Student: The target is a type II toxin-antitoxin system HicB family antitoxin from Cytophagales: MRPTLKASGNIQSGGNQANFENIPIFVLQEGNAIIYYSPVFDLSGYGNTENEARESLKVAIEEFFRYTMNKKTLEAELSRLGWTKLKRKKKFVQLAMTDMIKNHAYLSEIINEYDFRKQTMPVAIPA

The starting nanobody, numbered sequentially along its chain, is: QVQLQESGGGLVQPGGSLRLSCAASGTTFRFAPMGWYRQAPGKERELVASIMGLRRTYYAESVEGRFTISRDNVKNTLYLQMNSLKPEDTAMYYCRDGHSNSWGQGTQVTVSS

Predicted structure:
Amino acid sequence: MRPTLKASGNIQSGGNQANFENIPIFVLQEGNAIIYYSPVFDLSGYGNTENEARESLKVAIEEFFRYTMNKKTLEAELSRLGWTKLKRKKKFVQLAMTDMIKNHAYLSEIINEYDFRKQTMPVAIPA
Amino acid sequence: QVQLQESGGGLVQPGGSLRLSCAASGTTFRFAPMGWYRQAPGKERELVASIMGLRRTYYAESVEGRFTISRDNVKNTLYLQMNSLKPEDTAMYYCRDGHSNSWGQGTQVTVSS
């Protein structure tokens, strides 16, 4: 069995550039809307189509990065969201989704309450 | 279509408490980023508190420790508990649904002796 890929990323250019990969997403419906929810940022996007919801989430994540970069709070906020900074580099990693579900009752509620699919996406924030 | 209706405002003495409510319909309520904003006469509307995602909350520095935002997903209602109110908290308070960029009509909070 292959191990579950973890979300990870780097912060560069004095804290003004970021590249993150394997960002986990739950795809589900609430009412007539499609929801893209990412637990590693605790952010959601929505739309009438999956493309709209994905772009909505991408925008929310970009705003989170820009806001926290401008306030110089990005690393603190990532730590509060459960990201761990690896030594020697500004590289961040998150728990595998299976471990996140074990550690967070609210994620178990989502899984039990909604019909959902899983996806991943990259995030790139240029300087 | 999203409809938001605020209530619970009023006149209160300094040091007092109020609880604002925002009843929501037509929204993705549980996942909607929702917030409370306020606008005093002659000032720009400012964010007071928000819920983003499922757990993440934010508070303006001026209200942190005194105000608490929460939501009831069964009633589709957003709350703002305001304690230790000061005259500087006097403003029209608005509820906002970040998914639709919809606003309520507002509820007035007046803090004076």
């Amino acid at each position: 069995m292959r191990p579950t890929l973890k979300a990870s990323g780097n912060i560069q250019s004095g804290g003004n550039q970021a590249n993150f990969e394997n960002i986990p997403i739950f795809v589900l419906q609430e009412g007539n809307a499609i929801i893209y929810y990412s637990p590693v940022f605790d952010l959601s996007g929505y739309g009438n189509t999956e493309n709209e919801a994905r772009e909505s989430l991408k925008v929310a994540i970009e705003e989170f990065f820009r806001y926290t970069m401008n306030k110089k709070t990005l690393e603190a906020e990532l730590s509060r969201l459960g990201w761990t900074k690896l030594k020697r580099k500004k590289k961040f990693v998150q728990l595998a989704m299976t471990d996140m579900i074990k550690n967070h009752a609210y994620l178990s509620e989502i899984i039990n309450e909604y019909d959902f699919r899983k996806q991943t996406m990259p995030v790139a924030i240029p300087a | 279509q999203v409809q938001l209706q605020e209530s619970g405002g009023g006149l209160v003495q300094p040091g007092g408490s109020l609880r604002l409510s925002c009843a929501a319909s037509g929204t993705t309520f549980r996942f909607a980023p929702m917030g409370w904003y306020r606008q005093a006469p002659g000032k720009e509307r400012e964010l007071v508190a928000s819920i983003m995602g499922l757990r993440r909350t934010y508070y303006a520095e001026s209200v942190e420790g005194r105000f608490t935002i929460s939501r009831d997903n069964v009633k589709n209602t957003l709350y703002l508990q305001m304690n230790s109110l000061k005259p500087e908290d006097t403003a029209m308070y608005y509820c906002r649904d970040g998914h639709s960029n919809s606003w309520g009509q507002g509820t007035q909070v007046t803090v004076s002796s």

The structures and binding changes we discuss are all computed predictions, not measurements. What does F31N in CDR1 do?

Tutor: It is predicted to diminish binding sharply. The binder's Phe31 nestles among the target's Leu28, Ile35, Tyr37, Ile110 and Tyr114, and its backbone hydrogen-bonds to Ser44. With asparagine, no reliable bound arrangement emerges, probably because a small polar amide cannot fill that hydrophobic pocket.

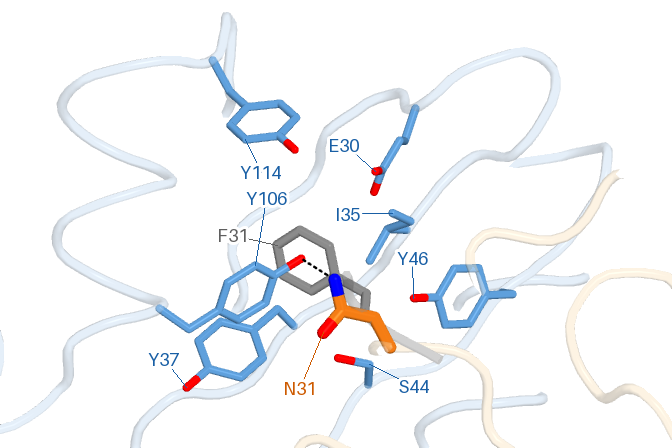
F31N near the target's Ile35, Tyr37 and Tyr114, with the old side chain gray, the new one orange and target residues blue. Each close-up shows one of several predicted models, with close polar atoms joined by dashes; some don't hold up in repeat predictions, and the text doesn't count them.

Student: What about L54F in CDR2?

Tutor: This mutant is expected to be a stronger binder and becomes the parent. Like leucine, Phe54 rests against the target's Tyr37, Tyr106 and Ile110, with a backbone hydrogen bond to Asp42. Its broader ring may fit the aromatic patch better. The binder's Arg55 also gains packing against the target's His104.

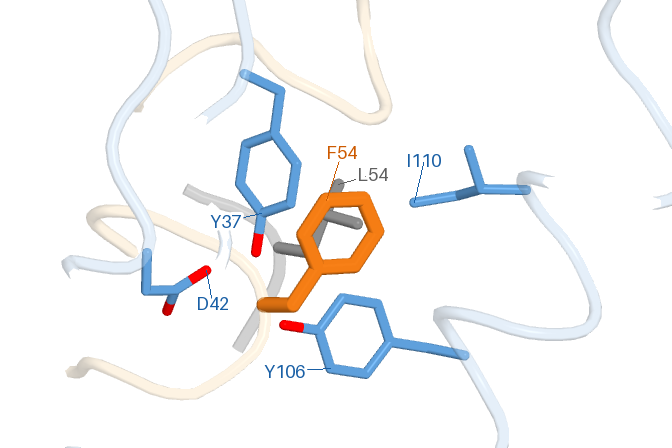
L54F with the target's Tyr37, Asp42, Tyr106 and Ile110.

Student: And R55G, next door?

Tutor: That is predicted to be very damaging. Arg55 hydrogen-bonds to the target's His104, Tyr106 and Pro39 backbone, lies against both rings, and bonds to Asp42 through its own backbone. Glycine has no side chain to offer and may loosen the loop. The mutant's placement becomes uncertain.

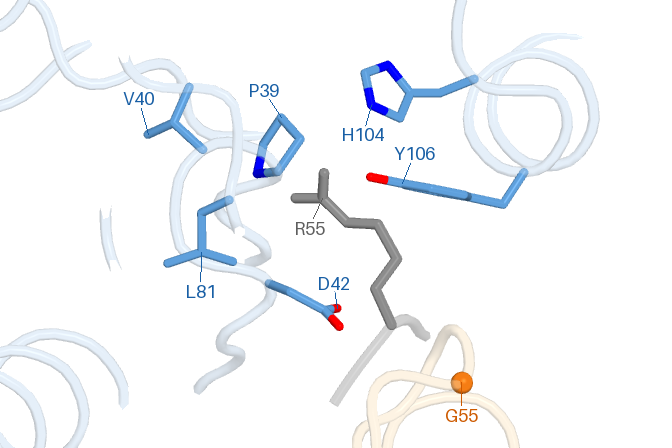
R55G with the target's Pro39, Asp42, His104 and Tyr106.

Student: How does G53N fare?

Tutor: It is expected to be a much weaker binder. Gly53 only grazes the target's Asp42, whereas Asn53 packs against Tyr37 and hydrogen-bonds to Asp42 and Ser44. Those added contacts don't explain the result. Perhaps the loop needs glycine's small size or backbone freedom.

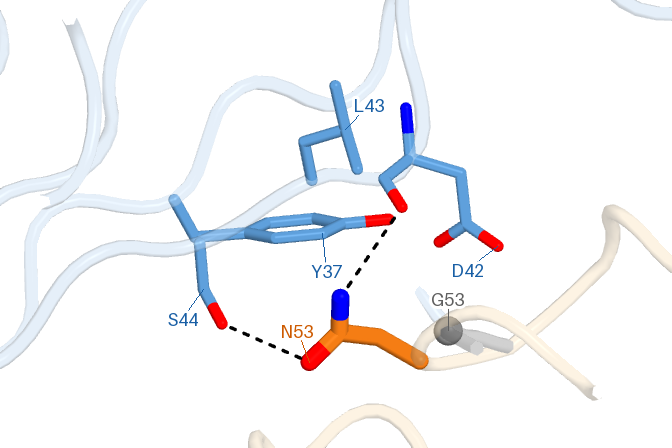
G53N with the target's Tyr37, Asp42 and Ser44.

Student: What happens with F31L?

Tutor: Predicted binding falls steeply. Leu31 keeps the target's Tyr37 and the backbone bond to Ser44, but loses Leu28, Ile35, Ile110 and Tyr114. Elsewhere, the binder's Thr27 and Met52 gain contacts while Arg55 loses its packing on the target's His104. Hydrophobicity alone seems insufficient without the ring's reach.

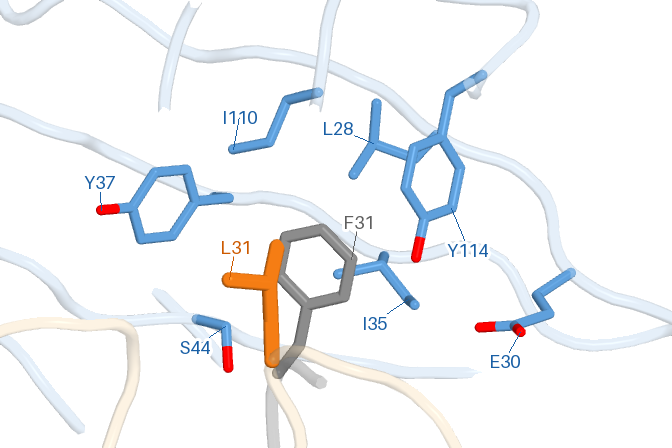
F31L with the target's Leu28, Ile35, Tyr37, Ile110 and Tyr114.

Student: Suppose we combine F31I/R55N.

Tutor: The pair is predicted to diminish binding greatly, leaving no dependable model of the complex. Isoleucine lacks Phe31's flat ring, and asparagine is probably too short to reproduce Arg55's hydrogen bonds. Either could be responsible.

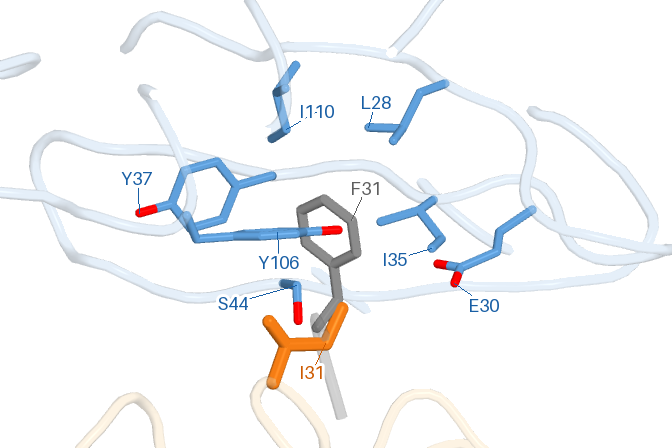
The F31I mutation with the target's Leu28, Ile35, Tyr37 and Ile110.

Student: What about R30N in CDR1?

Tutor: A far weaker binder is expected. The binder's Arg30 forms salt bridges with the target's Glu109 and Glu113. Asparagine is short and neutral, which may be why this mutant finds no convincing position on the target.

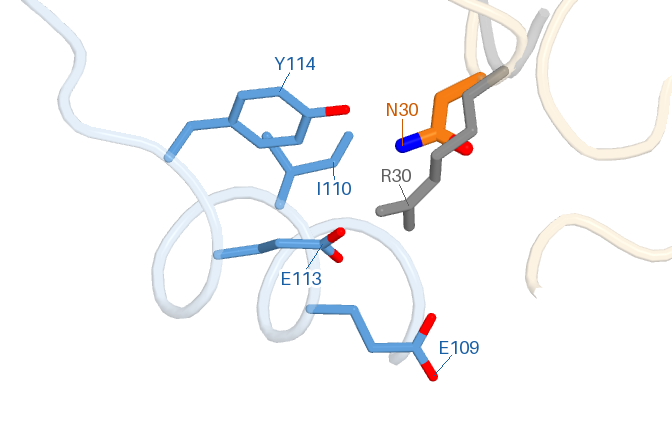
R30N laid onto the parent's pose, near the target's Glu109 and Glu113.

Student: And F31L/F54L together?

Tutor: They are predicted to be severely damaging, and the binding mode is unresolved. The binder loses the rings that flank the target's Tyr37 and Ile110. That agrees with the single mutants, where phenylalanine outperforms leucine at each position.

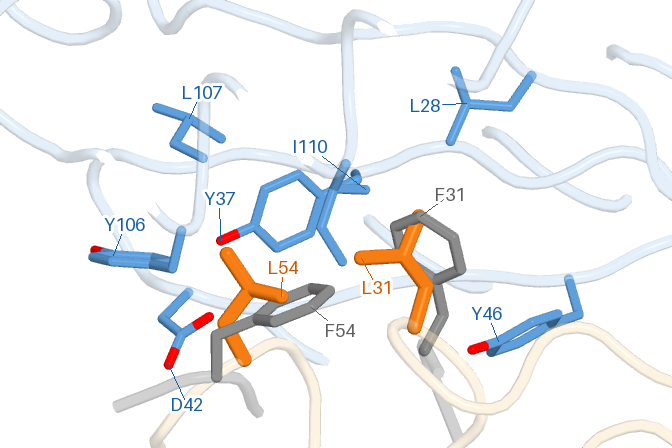
F31L/F54L with the target's Leu28, Tyr37, Tyr106 and Ile110.

Student: How about G53Y/F54I?

Tutor: Expected binding drops drastically, with no trustworthy docked structure. Tyrosine may crowd the spot where Gly53 sits beside the target's Asp42, while isoleucine removes the ring against Tyr37 and Tyr106. This mutant alone cannot separate those effects.

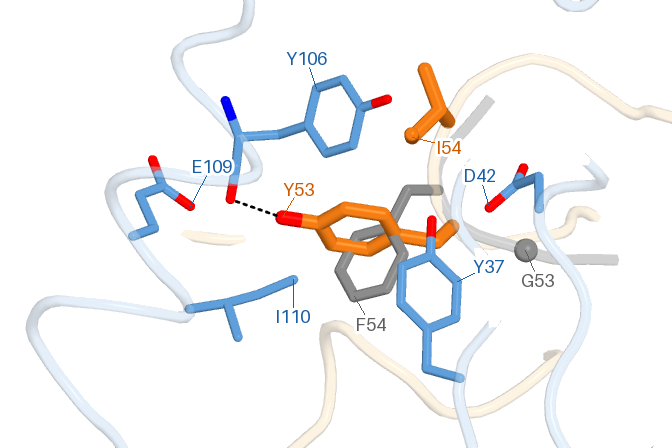
G53Y/F54I with the target's Tyr37, Asp42, Tyr106 and Ile110.

Student: Then what does F54I do by itself?

Tutor: It is predicted to diminish binding, though less severely. Ile54 keeps the same target partners as Phe54, but the binder's Arg55 stops packing against His104, as with Leu54. The ring may help seat the loop. The comparison also suggests that G53Y adds harm of its own.

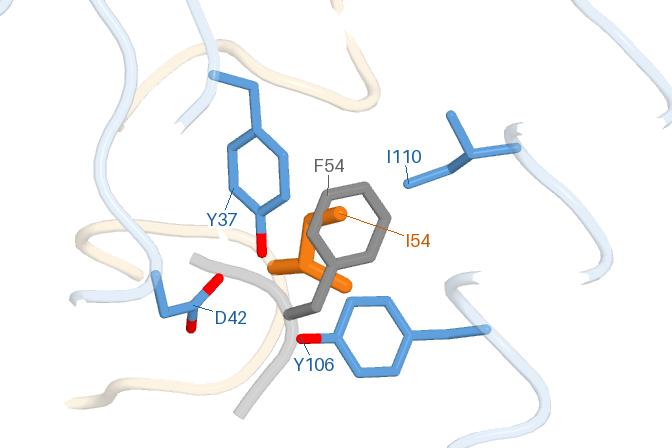
F54I with the target's Tyr37, Asp42, Tyr106 and Ile110.

Student: What is the prediction for G53F/R55I?

Tutor: A much weaker binder, with no well-defined pose. Phenylalanine adds bulk where glycine skims the target's Asp42, and isoleucine's side chain cannot make Arg55's hydrogen bonds to Pro39, His104 and Tyr106. Both are plausible causes.

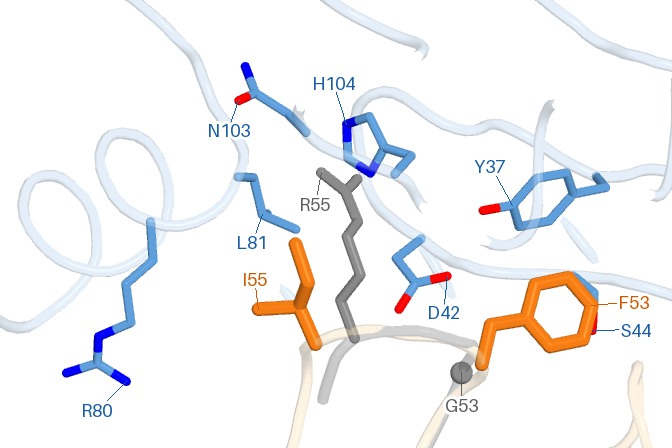
G53F/R55I with the target's Tyr37, Asp42 and His104.

Student: What does R56W do in CDR2?

Tutor: It is predicted to be damaging. In the parent, Arg56 lies along the target's Asp42, Phe64 and Leu81. Trp56 keeps Phe64 and the backbone bond to Asp42, and adds a hydrogen bond to Glu77, but gives up the other packing. The rigid ring may fit poorly. The binder's Arg30 also loses its salt bridge to the target's Glu109.

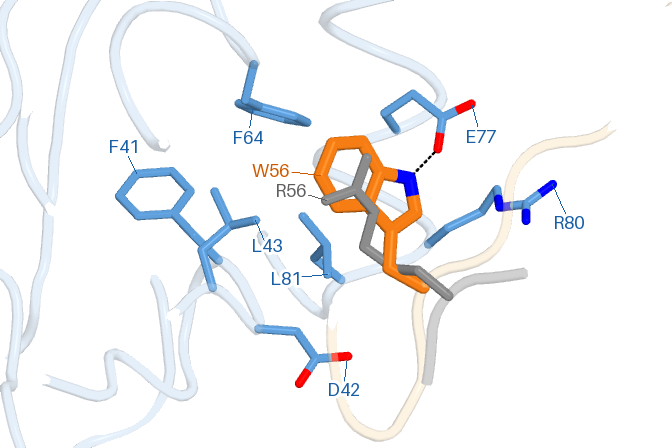
R56W with the target's Asp42, Phe64, Glu77 and Leu81.

Student: And R30L?

Tutor: It is predicted to diminish binding dramatically, and the complex cannot be placed with confidence. Leucine cannot form salt bridges with the target's Glu109 and Glu113. Since polar and hydrophobic replacements fare alike, arginine's charge and reach probably matter.

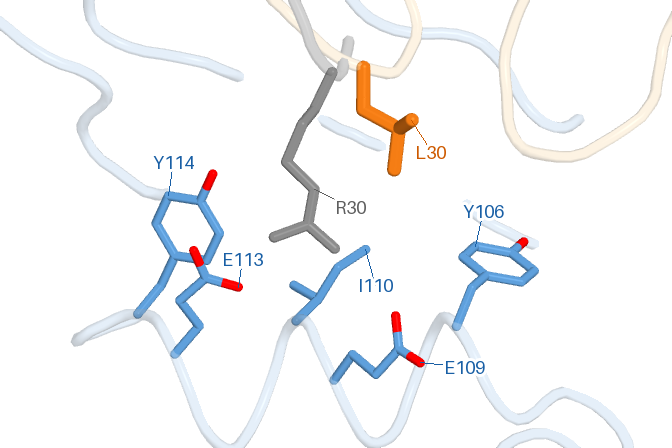
R30L laid onto the parent's pose, near the target's Glu109 and Glu113.

Student: What if we reverse a charge with R56E?

Tutor: That mutant is expected to bind far more weakly. Glu56 gains a salt bridge to the target's Arg80, but loses Phe64 and sits close to the negative Glu77, where repulsion may outweigh the gain. The binder's Gly53 and Arg55 pick up hydrogen bonds, while its His99 loses a backbone bond to the target's Tyr46.

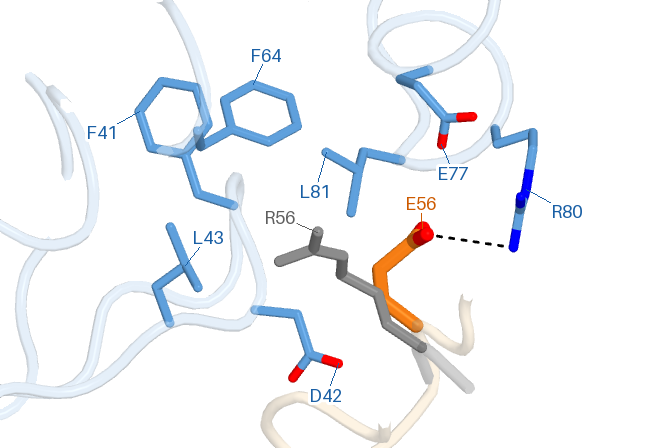
R56E with the target's Phe64, Glu77 and Arg80.

Student: How does F54L/G98E, spanning CDR2 and CDR3, turn out?

Tutor: The combination is predicted to be damaging. Position 98 makes no lasting target contact as either residue. Leu54 keeps its partners, but Arg55 again loses packing against the target's His104. The binder's Phe31 shifts its backbone bond from Ser44 to Tyr46, and His99 lets go of Ser44. Reverting to leucine could explain the decline, so G98E's effect is unclear.

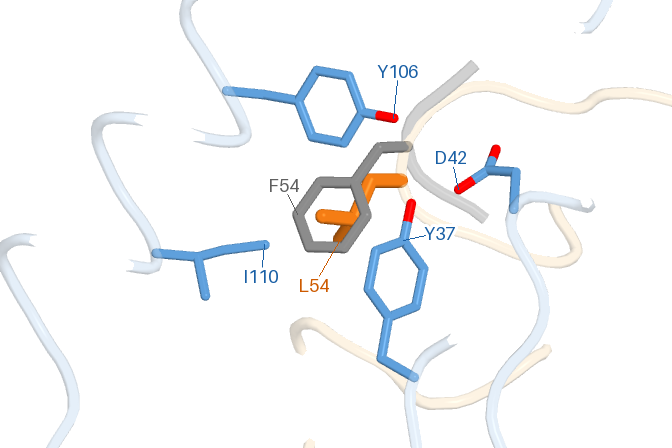
The F54L mutation with the target's Tyr37, Asp42, Tyr106 and Ile110.

Student: What about T28K in CDR1?

Tutor: A weaker binder is expected. The binder's Thr28 touches the target's Glu30 and Ile35. Lysine keeps Glu30 and forms a salt bridge with Glu113, but loses Ile35, and the binder's His99 loses its hydrogen bond to Ser44. An exposed salt bridge may not repay the lost packing.

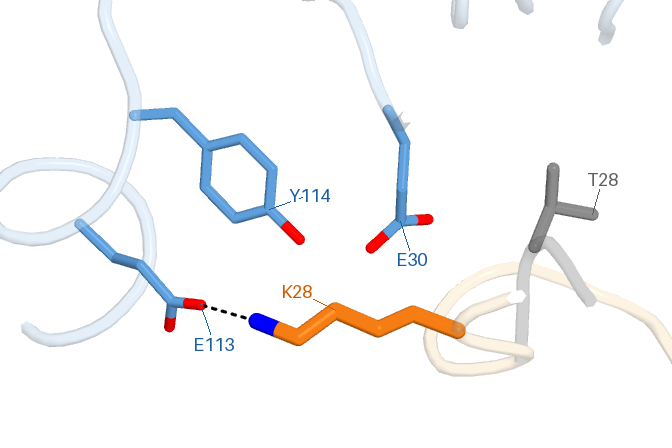
T28K near the target's Glu30, Glu113 and Tyr114, with the parent laid onto the mutant's pose.

Student: And R56N/Y58E in CDR2?

Tutor: This pair is predicted to boost binding, so it becomes the parent. Asn56 loses the target's Phe64 but keeps Asp42 and Leu81, and adds a hydrogen bond to the Phe41 backbone. Glu58 rests against Tyr67, where Tyr58 had no stable contact. A compact, neutral residue at 56 may suit the site, but neither mutation can be credited alone.

Nearby, the binder's Met52, Phe54 and Arg55 gain contacts with the target's Leu43, Asp42 and Leu81, respectively. Arg55's packing on Tyr106, Arg30's bridge to Glu109 and His99's bond to Ser44 disappear, so these seem dispensable.

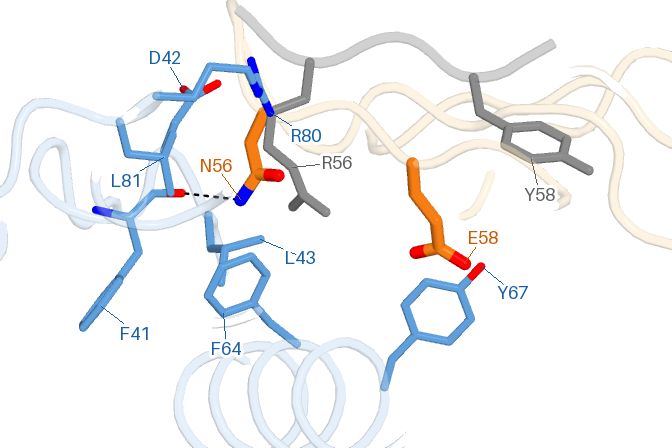
R56N/Y58E with the target's Phe41, Asp42, Tyr67 and Leu81.

Student: What does H99W in CDR3 do?

Tutor: It is predicted to be advantageous and is carried forward. His99 packs against the target's Tyr46 and bonds to it through its backbone. Trp99 keeps both interactions and spreads across Ile35, Ser44 and Gly45, probably covering the strand surface better. In CDR1, Thr28 releases the target's Glu30, while Phe29 meets Glu30 and Ala33, and Arg30's backbone bonds to Glu30.

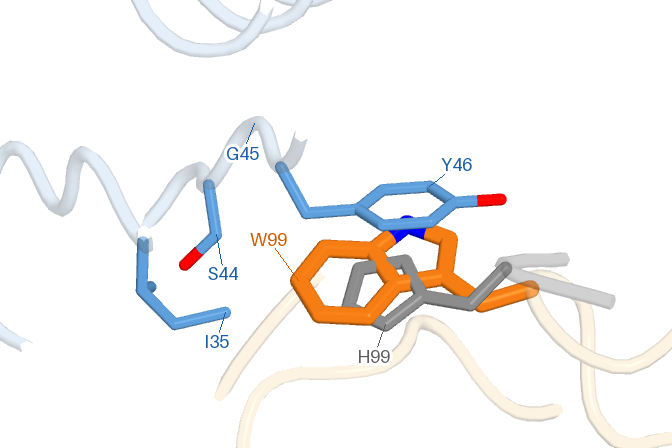
H99W with the target's Ile35, Ser44, Gly45 and Tyr46.

Student: Which design comes out best overall?

Tutor: The one carrying L54F/R56N/Y58E/H99W, which has a confidently modelled interface and is expected to be a much stronger binder than the start. Its sequence is: QVQLQESGGGLVQPGGSLRLSCAASGTTFRFAPMGWYRQAPGKERELVASIMGFRNTEYAESVEGRFTISRDNVKNTLYLQMNSLKPEDTAMYYCRDGWSNSWGQGTQVTVSS

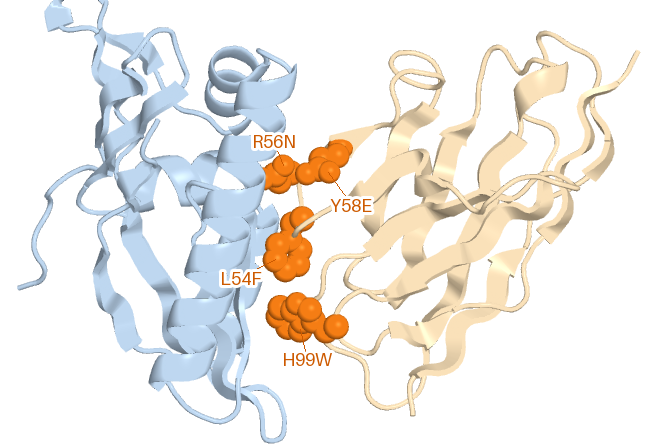
The final complex, with the target pale blue, the binder pale orange and side chains that differ from the start as orange spheres.

Student: So what does this target want from a binder?

Tutor: The predictions favor aromatic rings on its hydrophobic surfaces: Phe31 in the pocket lined by the target's Leu28, Ile35, Tyr37, Ile110 and Tyr114, Phe54 against Tyr37, Tyr106 and Ile110, and Trp99 across Ile35 and Ser44 to Tyr46. They favor long, positive side chains at two positions, with Arg30 reaching the target's Glu113 and Arg55 reaching Pro39, His104 and Tyr106. CDR2 does best with glycine at 53, backbone hydrogen bonds to the target's Asp42, and Asn56 paired with Glu58.

They argue against smaller, nonaromatic residues at 31 or 54, replacing Arg30 or Arg55, any bulk at 53, tryptophan or glutamate at 56, and lysine at 28. A new salt bridge or hydrogen bond does not by itself mean stronger predicted binding.